Student: The target is human proteasome assembly chaperone 3: MEDTPLVISKQKTEVVCGVPTQVVCTAFSSHILVVVTQFGKMGTLVSLEPSSVASDVSKPVLTTKVLLGQDEPLIHVFAKNLVAFVSQEAGNRAVLLAVAVKDKSMEGLKALREVIRVCQVW

The starting nanobody, numbered sequentially along its chain, is: EVQLVESGGGVVQPGRSLRLSCAASGFTLSDSYMHWVRQAPGKGLEWIGNIFSSGATAYNPSLKSLVTISRDDSTNTLYLQMNSLRAEDTAIYYCARLPLNYGGVVTVSRLYWGKGTLVTVSS

Backbone model:
Amino acid sequence: MEDTPLVISKQKTEVVCGVPTQVVCTAFSSHILVVVTQFGKMGTLVSLEPSSVASDVSKPVLTTKVLLGQDEPLIHVFAKNLVAFVSQEAGNRAVLLAVAVKDKSMEGLKALREVIRVCQVW
Amino acid sequence: EVQLVESGGGVVQPGRSLRLSCAASGFTLSDSYMHWVRQAPGKGLEWIGNIFSSGATAYNPSLKSLVTISRDDSTNTLYLQMNSLRAEDTAIYYCARLPLNYGGVVTVSRLYWGKGTLVTVSS
């Protein structure tokens, strides 16, 4: 019998700061894919990878790289604040984040984290 | 009835290119997030990339320069172009569908899979 891979995804659309925003989370073996999109756009693609644990700290350091889109300091801070908890809870799996939201306010960030939480697949 | 049929696999030599197809029926490709995924013998499932409803693409960083995903909405067909193939690219390649749901309630979905197409890169 041929084994079909089992991959589960959760998604939800929430109005965030007045804009319908879709969150989609999918867990693969080495990555958690998180999509946060308005109007079906990919936006900025950011890779978040935990650093070496050789530093032996209680919380690993996440390294962020912008793979596609504008690479500016705000997106790195926003991405870490948005999905660092995902990597931590998922056994320090890397996170690939596609984020297309205009409002990067703290209010929007908090709301988005809650939607990502309800879409937990880790 | 949703069906995904991958084709285009086969034996190729290293350094060559190959285009895989995924014919979809029972749904419109642009209404779903479509993924390409592969599984090498004895390995876990590796995500290659996806195409958003808008047509924008995202890729596994380790594969970004080697692969291109495209979609032909008129034939409802998804493509994976692979270039500069290496022995490590030997795997079963799957297209996978995640239905889009815009409702305010959390939707739990298992990805829909094709049967896969085998690509063997042999020197």

Tutor: All structures and binding outcomes here are computational estimates, and none has been measured.

Student: Suppose the binder takes tyrosine 33 to leucine and tyrosine 102 to phenylalanine. Tyr33, in CDR1, rests on target Val24 and Val35. Tyr102, in CDR3, meets target Gln22 and hydrogen-bonds through its backbone to Thr13. Which way would binding move?

Tutor: Downward, by prediction. Phe102 keeps both interactions, but Leu33 has no stable contact. Leucine may be too short to reach the two valines, though the mutations are not tested separately.

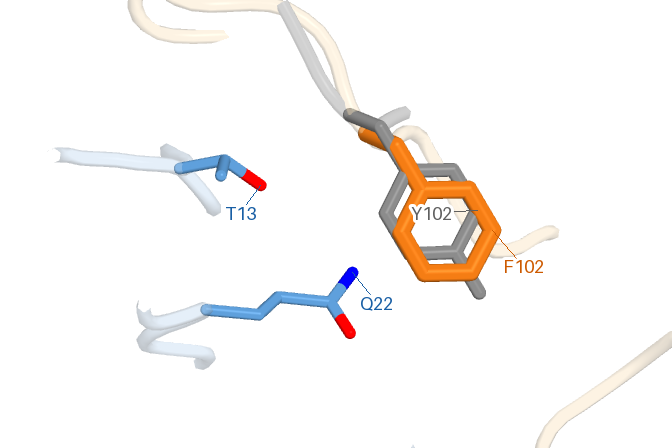
Tyrosine 102 to phenylalanine, with the old side chain gray, the new one orange, and target Thr13 and Gln22 blue. Here and below, any dashes link polar atoms that lie close in one sampled model; the discussion ignores those that don't recur across predictions.

Student: In CDR3, Leu100 grazes target Gln11 and Gln22, the Asn101 backbone bonds to both, and Val106 touches target Lys10, Lys12 and Val118. Give me a call on leucine 100 to tyrosine, asparagine 101 to valine and valine 106 to threonine: keep, cut or indifferent?

Tutor: Cut; predicted binding is far worse. The binder can no longer be placed reliably, so contacts cannot show which mutation is responsible.

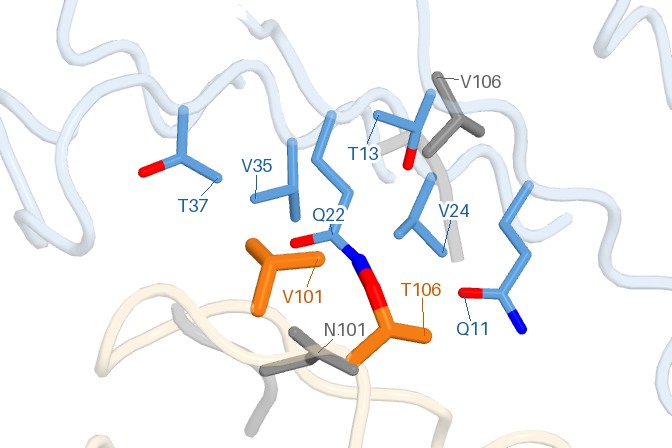
Asparagine 101 to valine and valine 106 to threonine, with the old binder overlaid on the new pose near target Gln11, Thr13 and Gln22.

Student: Does tyrosine 102 to glutamine, replacing the ring beside target Thr13 and Gln22, make the binder stick better?

Tutor: No, modelled binding worsens. Gln102 loses its hold, and neighboring Asn101 loses its bond to target Gln22. Since phenylalanine preserves the local contacts, an aromatic ring probably helps seat this loop.

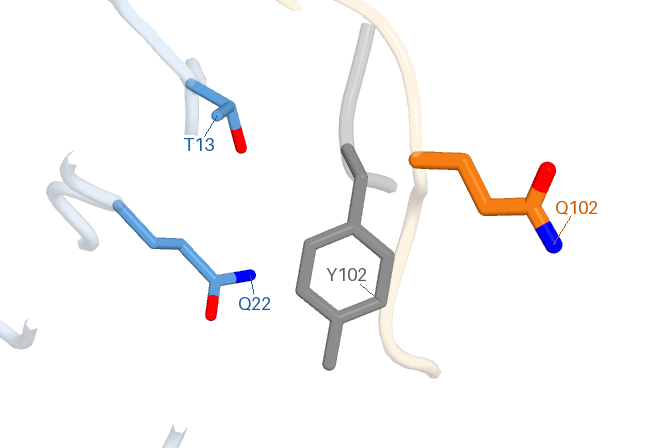
Tyrosine 102 to glutamine beside target Thr13 and Gln22.

Student: Phe52, in CDR2, lies against target Val35, Met42 and Ala98, while Thr107, in CDR3, pairs backbones with target Gln11. Which direction does binding move with phenylalanine 52 to isoleucine and threonine 107 to glutamate?

Tutor: Sharply downward in the prediction, with no trustworthy arrangement of the complex. Removing a broad ring from a hydrophobic patch is a plausible cause, but the glutamate could also contribute.

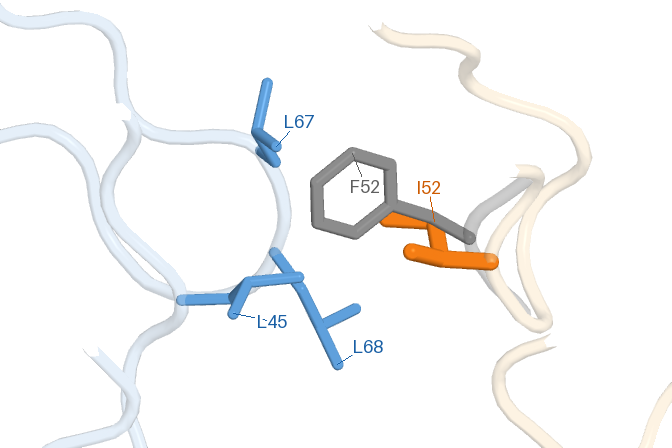
Phenylalanine 52 to isoleucine, with the old binder overlaid on the new pose near target Leu45, Leu67 and Leu68.

Student: Binder Ala56 and Ala58, in CDR2, touch target Met42 and Leu45 respectively, and binder Val108 touches target Lys10. Is a variant with alanine 56 to phenylalanine, alanine 58 to isoleucine and valine 108 to glutamate stronger or weaker?

Tutor: Stronger, as computed, and it becomes the working design. Phe56 stays on target Met42, Ile58 adds target Leu33, and Glu108 adds target Ile8. Larger hydrophobic side chains may fill space that alanine leaves empty, but no single mutation can take the credit.

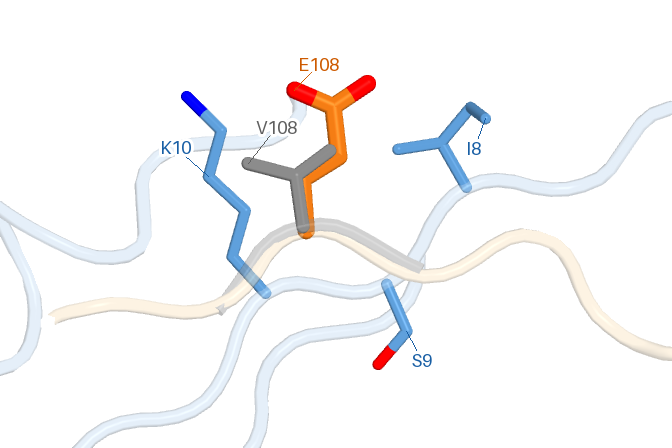
Valine 108 to glutamate beside target Ile8, Ser9 and Lys10.

Student: Binder Thr107 and Ser109 pair backbones with target Gln11 and Ser9. What happens with threonine 107 to valine and serine 109 to threonine?

Tutor: Predicted binding stays put, so neither is kept. Both backbone bonds persist, as might be expected of beta-branched residues, which suit an extended strand.

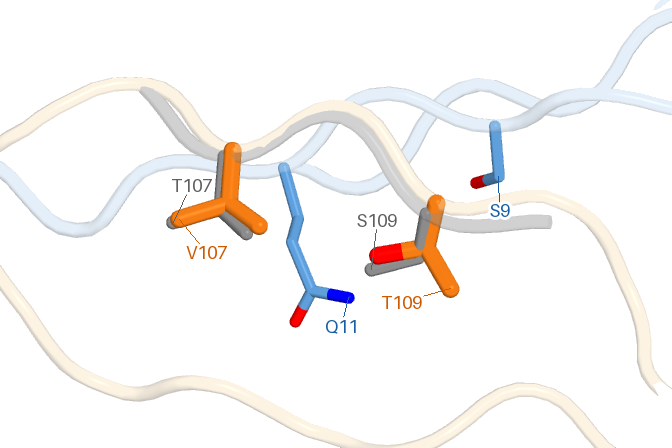
Serine 109 to threonine and threonine 107 to valine beside target Ser9 and Gln11.

Student: Binder Thr57 only brushes target Leu68. If the working design acquires threonine 57 to isoleucine, plus threonine 107 to valine opposite target Gln11, where would binding go?

Tutor: Probably nowhere; the prediction is flat. Ile57 still only brushes that leucine, and Val107 keeps the backbone bond. Position 57 seems poorly placed to bury a greasier side chain.

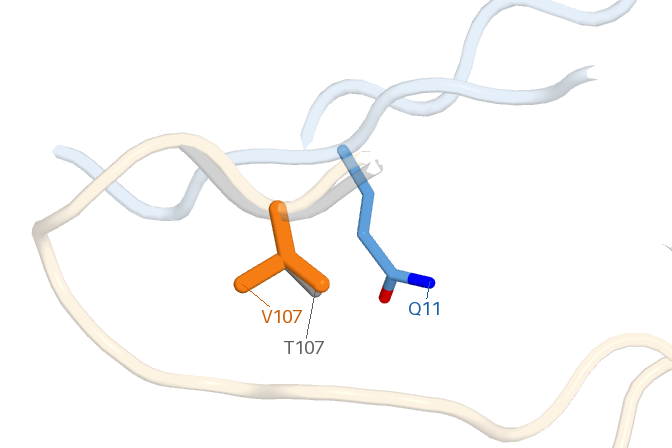
Threonine 107 to valine beside target Gln11.

Student: What is your call on threonine 107 to valine alone, at that same pairing with target Gln11?

Tutor: Indifferent; computed binding is level, and the working design stands. The bond survives, presumably because it needs only main-chain atoms.

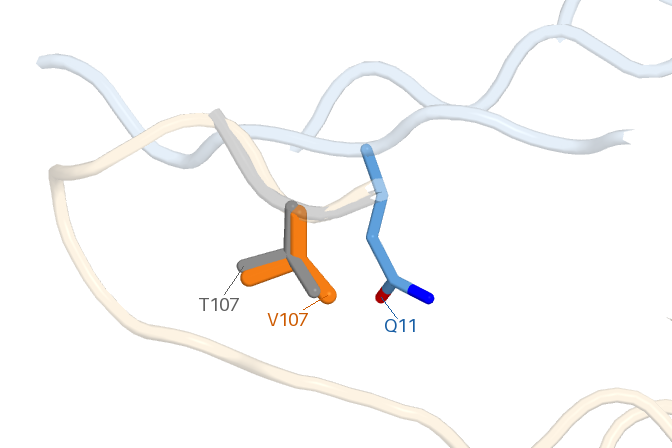
Threonine 107 to valine, with target Gln11 drawn.

Student: Ser53, in CDR2, has no lasting target contact. Does serine 53 to asparagine, together with threonine 107 to valine opposite target Gln11, improve binding?

Tutor: Yes, predicted binding improves, and both enter the working design. Asn53 makes no lasting contact either, and Val107 keeps the same bond. Since valine alone is neutral, the asparagine or the combination seems responsible, but the contacts do not explain how.

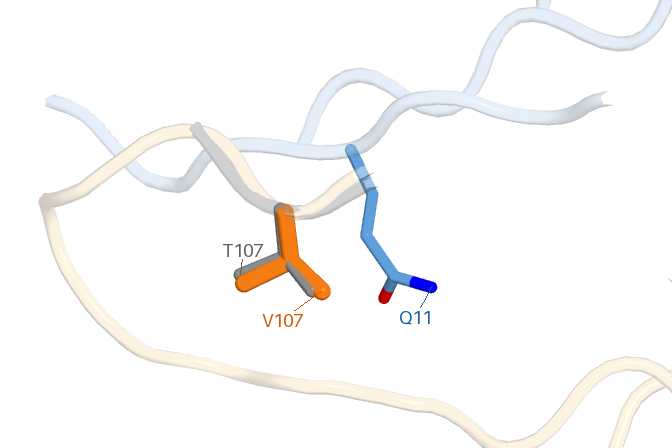
Target Gln11 next to the threonine 107 to valine mutation.

Student: His35, in CDR1, leans on target Phe28, and binder Tyr102 still meets target Thr13 and Gln22. Which way does binding move with histidine 35 to tyrosine and tyrosine 102 to serine?

Tutor: Far downward, as modelled. The binder shifts: Tyr35 meets target Leu33 instead, Ser102 disengages, and binder Tyr33 and Phe52 both lose target Val35. Crowding at 35 may compound the loss of the ring at 102.

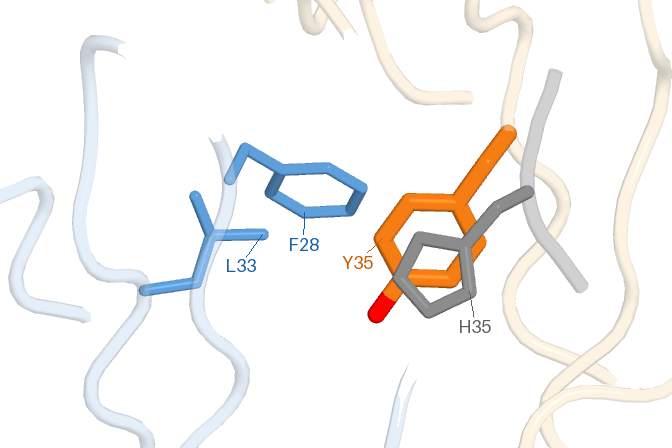
Histidine 35 to tyrosine beside target Phe28 and Leu33.

Student: Binder Tyr33 covers target Val24 and Val35, Phe56 now touches target Met42 and Leu68, and Ser109 pairs with target Ser9. Is the variant with tyrosine 33 to leucine, phenylalanine 56 to alanine and serine 109 to threonine stronger or weaker?

Tutor: Weaker, by prediction. Leu33 again loses contact, Ala56 keeps only target Met42, and Thr109 preserves the pairing. Reduced hydrophobic coverage is the likely cost.

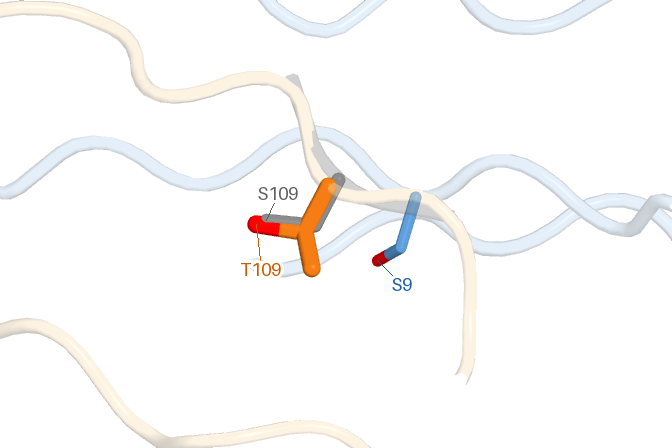
Serine 109 to threonine beside target Ser9.

Student: Binder Glu108 lies along target Ile8 and Lys10. What happens with glutamate 108 to arginine?

Tutor: Binding is expected to hold steady, so glutamate stays. Arginine touches the same two residues. Tolerance of a charge reversal suggests that attraction to the target lysine matters little here.

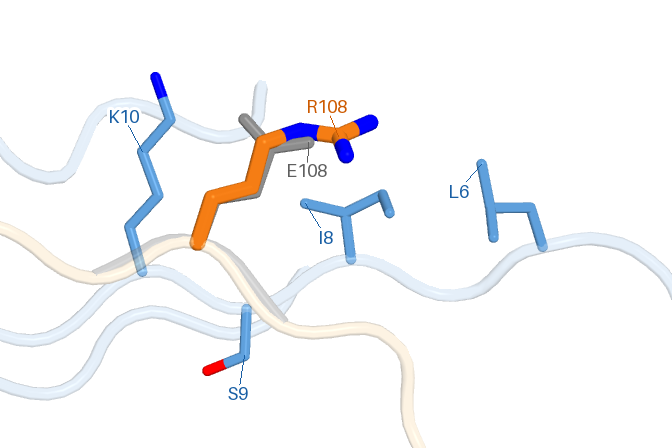
Glutamate 108 to arginine beside target Leu6, Ile8, Ser9 and Lys10.

Student: Imagine phenylalanine 56 to alanine, isoleucine 58 to alanine and glutamate 108 to valine. On the target, the first touches Met42 and Leu68, the second Leu33 and Leu45, and the third Ile8 and Lys10. Where would binding head?

Tutor: Downward, the prediction says. Restoring these starting residues gives up their contacts with target Leu68, Leu33 and Ile8, which supports the idea that the larger side chains help as a group through their reach.

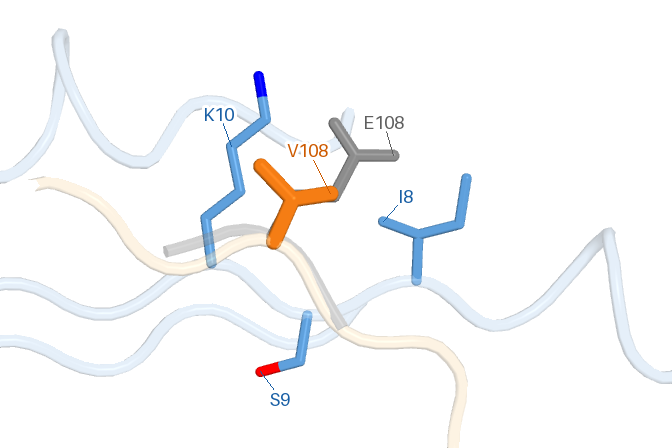
Glutamate 108 to valine beside target Ile8, Ser9 and Lys10.

Student: Binder Pro99 and Val107 both bond through their backbones to target Gln11, while Phe56 spans target Met42 and Leu68. Keep, cut or indifferent on phenylalanine 56 to isoleucine, proline 99 to glutamine and valine 107 to threonine?

Tutor: Indifferent; modelled binding is about the same. Both backbone bonds remain, and Ile56 holds target Met42 without Leu68. The ring at 56 appears dispensable in this combination.

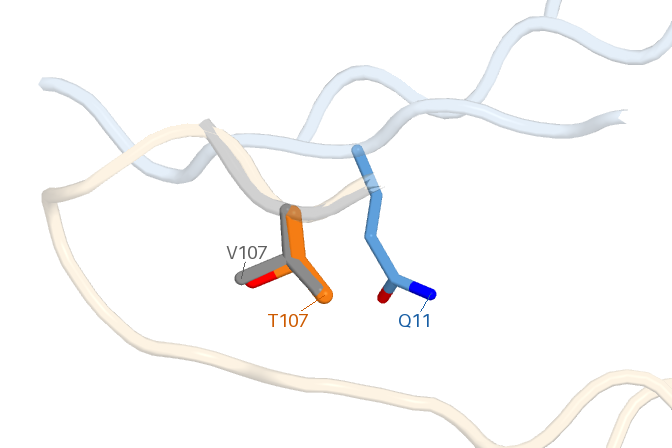
Valine 107 to threonine beside target Gln11.

Student: Binder Arg110 sits against target Leu6 and Ile8. Does arginine 110 to phenylalanine, with proline 99 to tyrosine at the bond to target Gln11, tighten binding?

Tutor: No, predicted binding stays roughly where it is. Tyr99 keeps the backbone bond, and Phe110 retains only target Ile8. Contacts gained and lost elsewhere may cancel out.

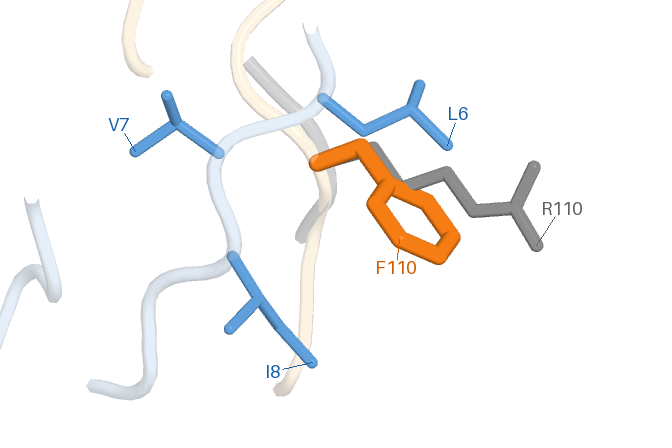
Arginine 110 to phenylalanine beside target Leu6, Val7 and Ile8.

Student: Which direction does binding take with tyrosine 33 to tryptophan, phenylalanine 56 to serine and asparagine 101 to serine? Their target partners are, respectively, Val24 and Val35, Met42 and Leu68, and Gln11 and Gln22.

Tutor: Neither; it is computed to stay flat. Trp33 keeps both valines, Ser56 still touches the methionine, and Ser101 preserves the bonds to both glutamines. The contrast with leucine suggests that position 33 needs a large ring.

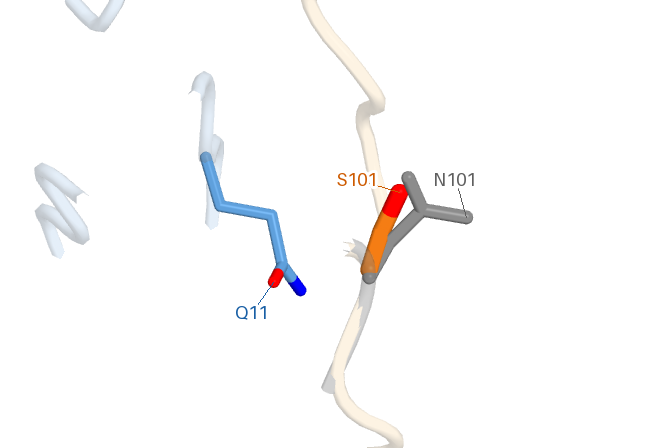
Asparagine 101 to serine beside target Gln11.

Student: Binder Leu98 touches target Ser9, while Gly103 and Val107 pair backbones with target Thr13 and Gln11. Is a variant with leucine 98 to asparagine, glycine 103 to aspartate and valine 107 to histidine stronger or weaker?

Tutor: About on par, by prediction. Asn98 hydrogen-bonds to target Ser9, and His107 adds contact with target Gln11, but positions 102 and 103 lose their bonds to target Thr13. The gains may offset the losses.

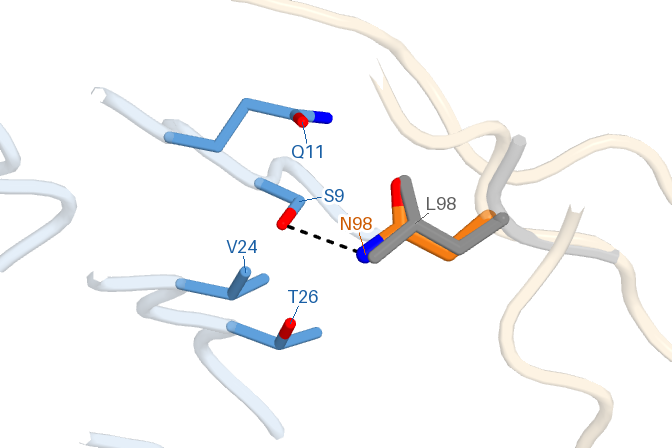
Leucine 98 to asparagine beside target Ser9, Gln11, Val24 and Thr26.

Student: The backbone of binder Gly104 bonds to target Lys12. What happens with glycine 104 to aspartate?

Tutor: Modelled binding stays put, and glycine remains. Asp104 makes the same backbone bond but no salt bridge, so its charge apparently adds little.

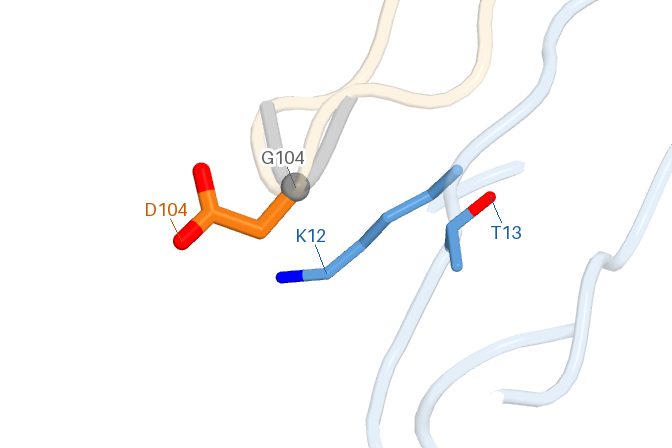
Glycine 104 to aspartate beside target Lys12 and Thr13.

Student: If the working design takes only serine 109 to threonine, at the backbone pairing with target Ser9, which way would binding move?

Tutor: Slightly upward in the prediction, so it is kept. The pairing persists, and binder Pro61 picks up target Leu67 elsewhere. Threonine may favor the strand shape, but the effect seems small and dependent on context, since the earlier variants containing it bring no gain.

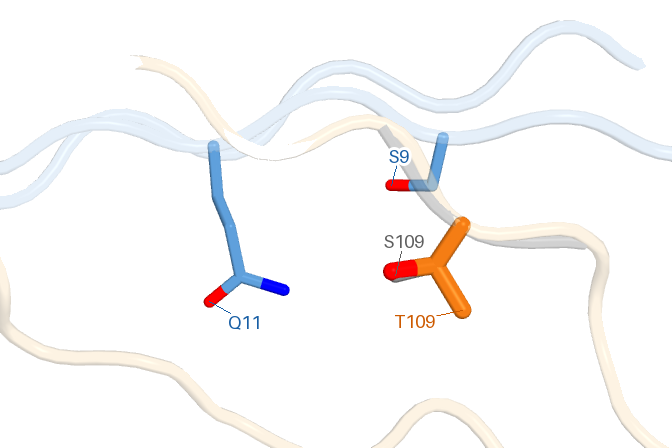
Serine 109 to threonine beside target Ser9 and Gln11.

Student: Which design comes out best overall?

Tutor: The one carrying serine 53 to asparagine, alanine 56 to phenylalanine, alanine 58 to isoleucine, threonine 107 to valine, valine 108 to glutamate and serine 109 to threonine. It is predicted to bind far better than the start, with moderate confidence in the modelled interface. Its sequence is: EVQLVESGGGVVQPGRSLRLSCAASGFTLSDSYMHWVRQAPGKGLEWIGNIFNSGFTIYNPSLKSLVTISRDDSTNTLYLQMNSLRAEDTAIYYCARLPLNYGGVVVETRLYWGKGTLVTVSS

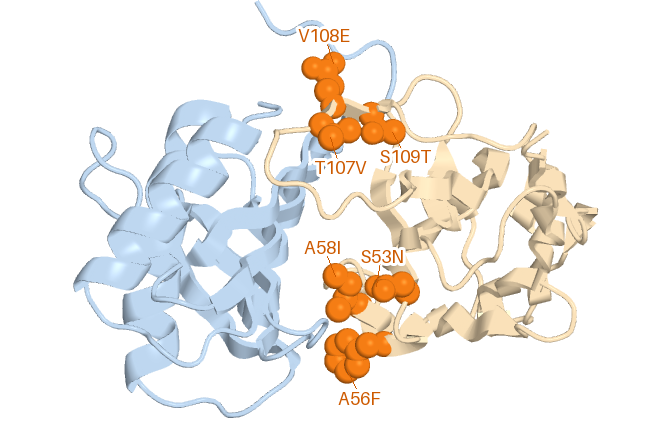
The final complex, with the target pale blue, the binder pale orange, and side chains that differ from the start as orange spheres.

Student: What does this target want from a binder?

Tutor: The predictions favor a CDR3 that runs alongside the target as a strand, with binder positions 107, 109 and 111 pairing backbones with target Gln11, Ser9 and Val7. Valine or threonine suits 107, and threonine has a slight edge at 109. Position 108 accepts a long side chain of either charge.

They also favor broad coverage of the target's hydrophobic face: a large aromatic at binder 33 over target Val24, phenylalanine at 52 over target Val35 and Met42, and bulkier nonpolar residues at 56 and 58, although that pair gains only in company with 108, and 56 tolerates some substitutions. Framework Trp47 covers target Phe28, Leu33 and Leu96, but is never varied.

Keep a ring at binder 102, where a single mutation to glutamine lowers predicted binding. On the weaker evidence of combined mutations, avoid leucine at 33, tyrosine at 35, alanine at both 56 and 58, isoleucine at 52 with glutamate at 107, and the joint change to Tyr100, Val101 and Thr106.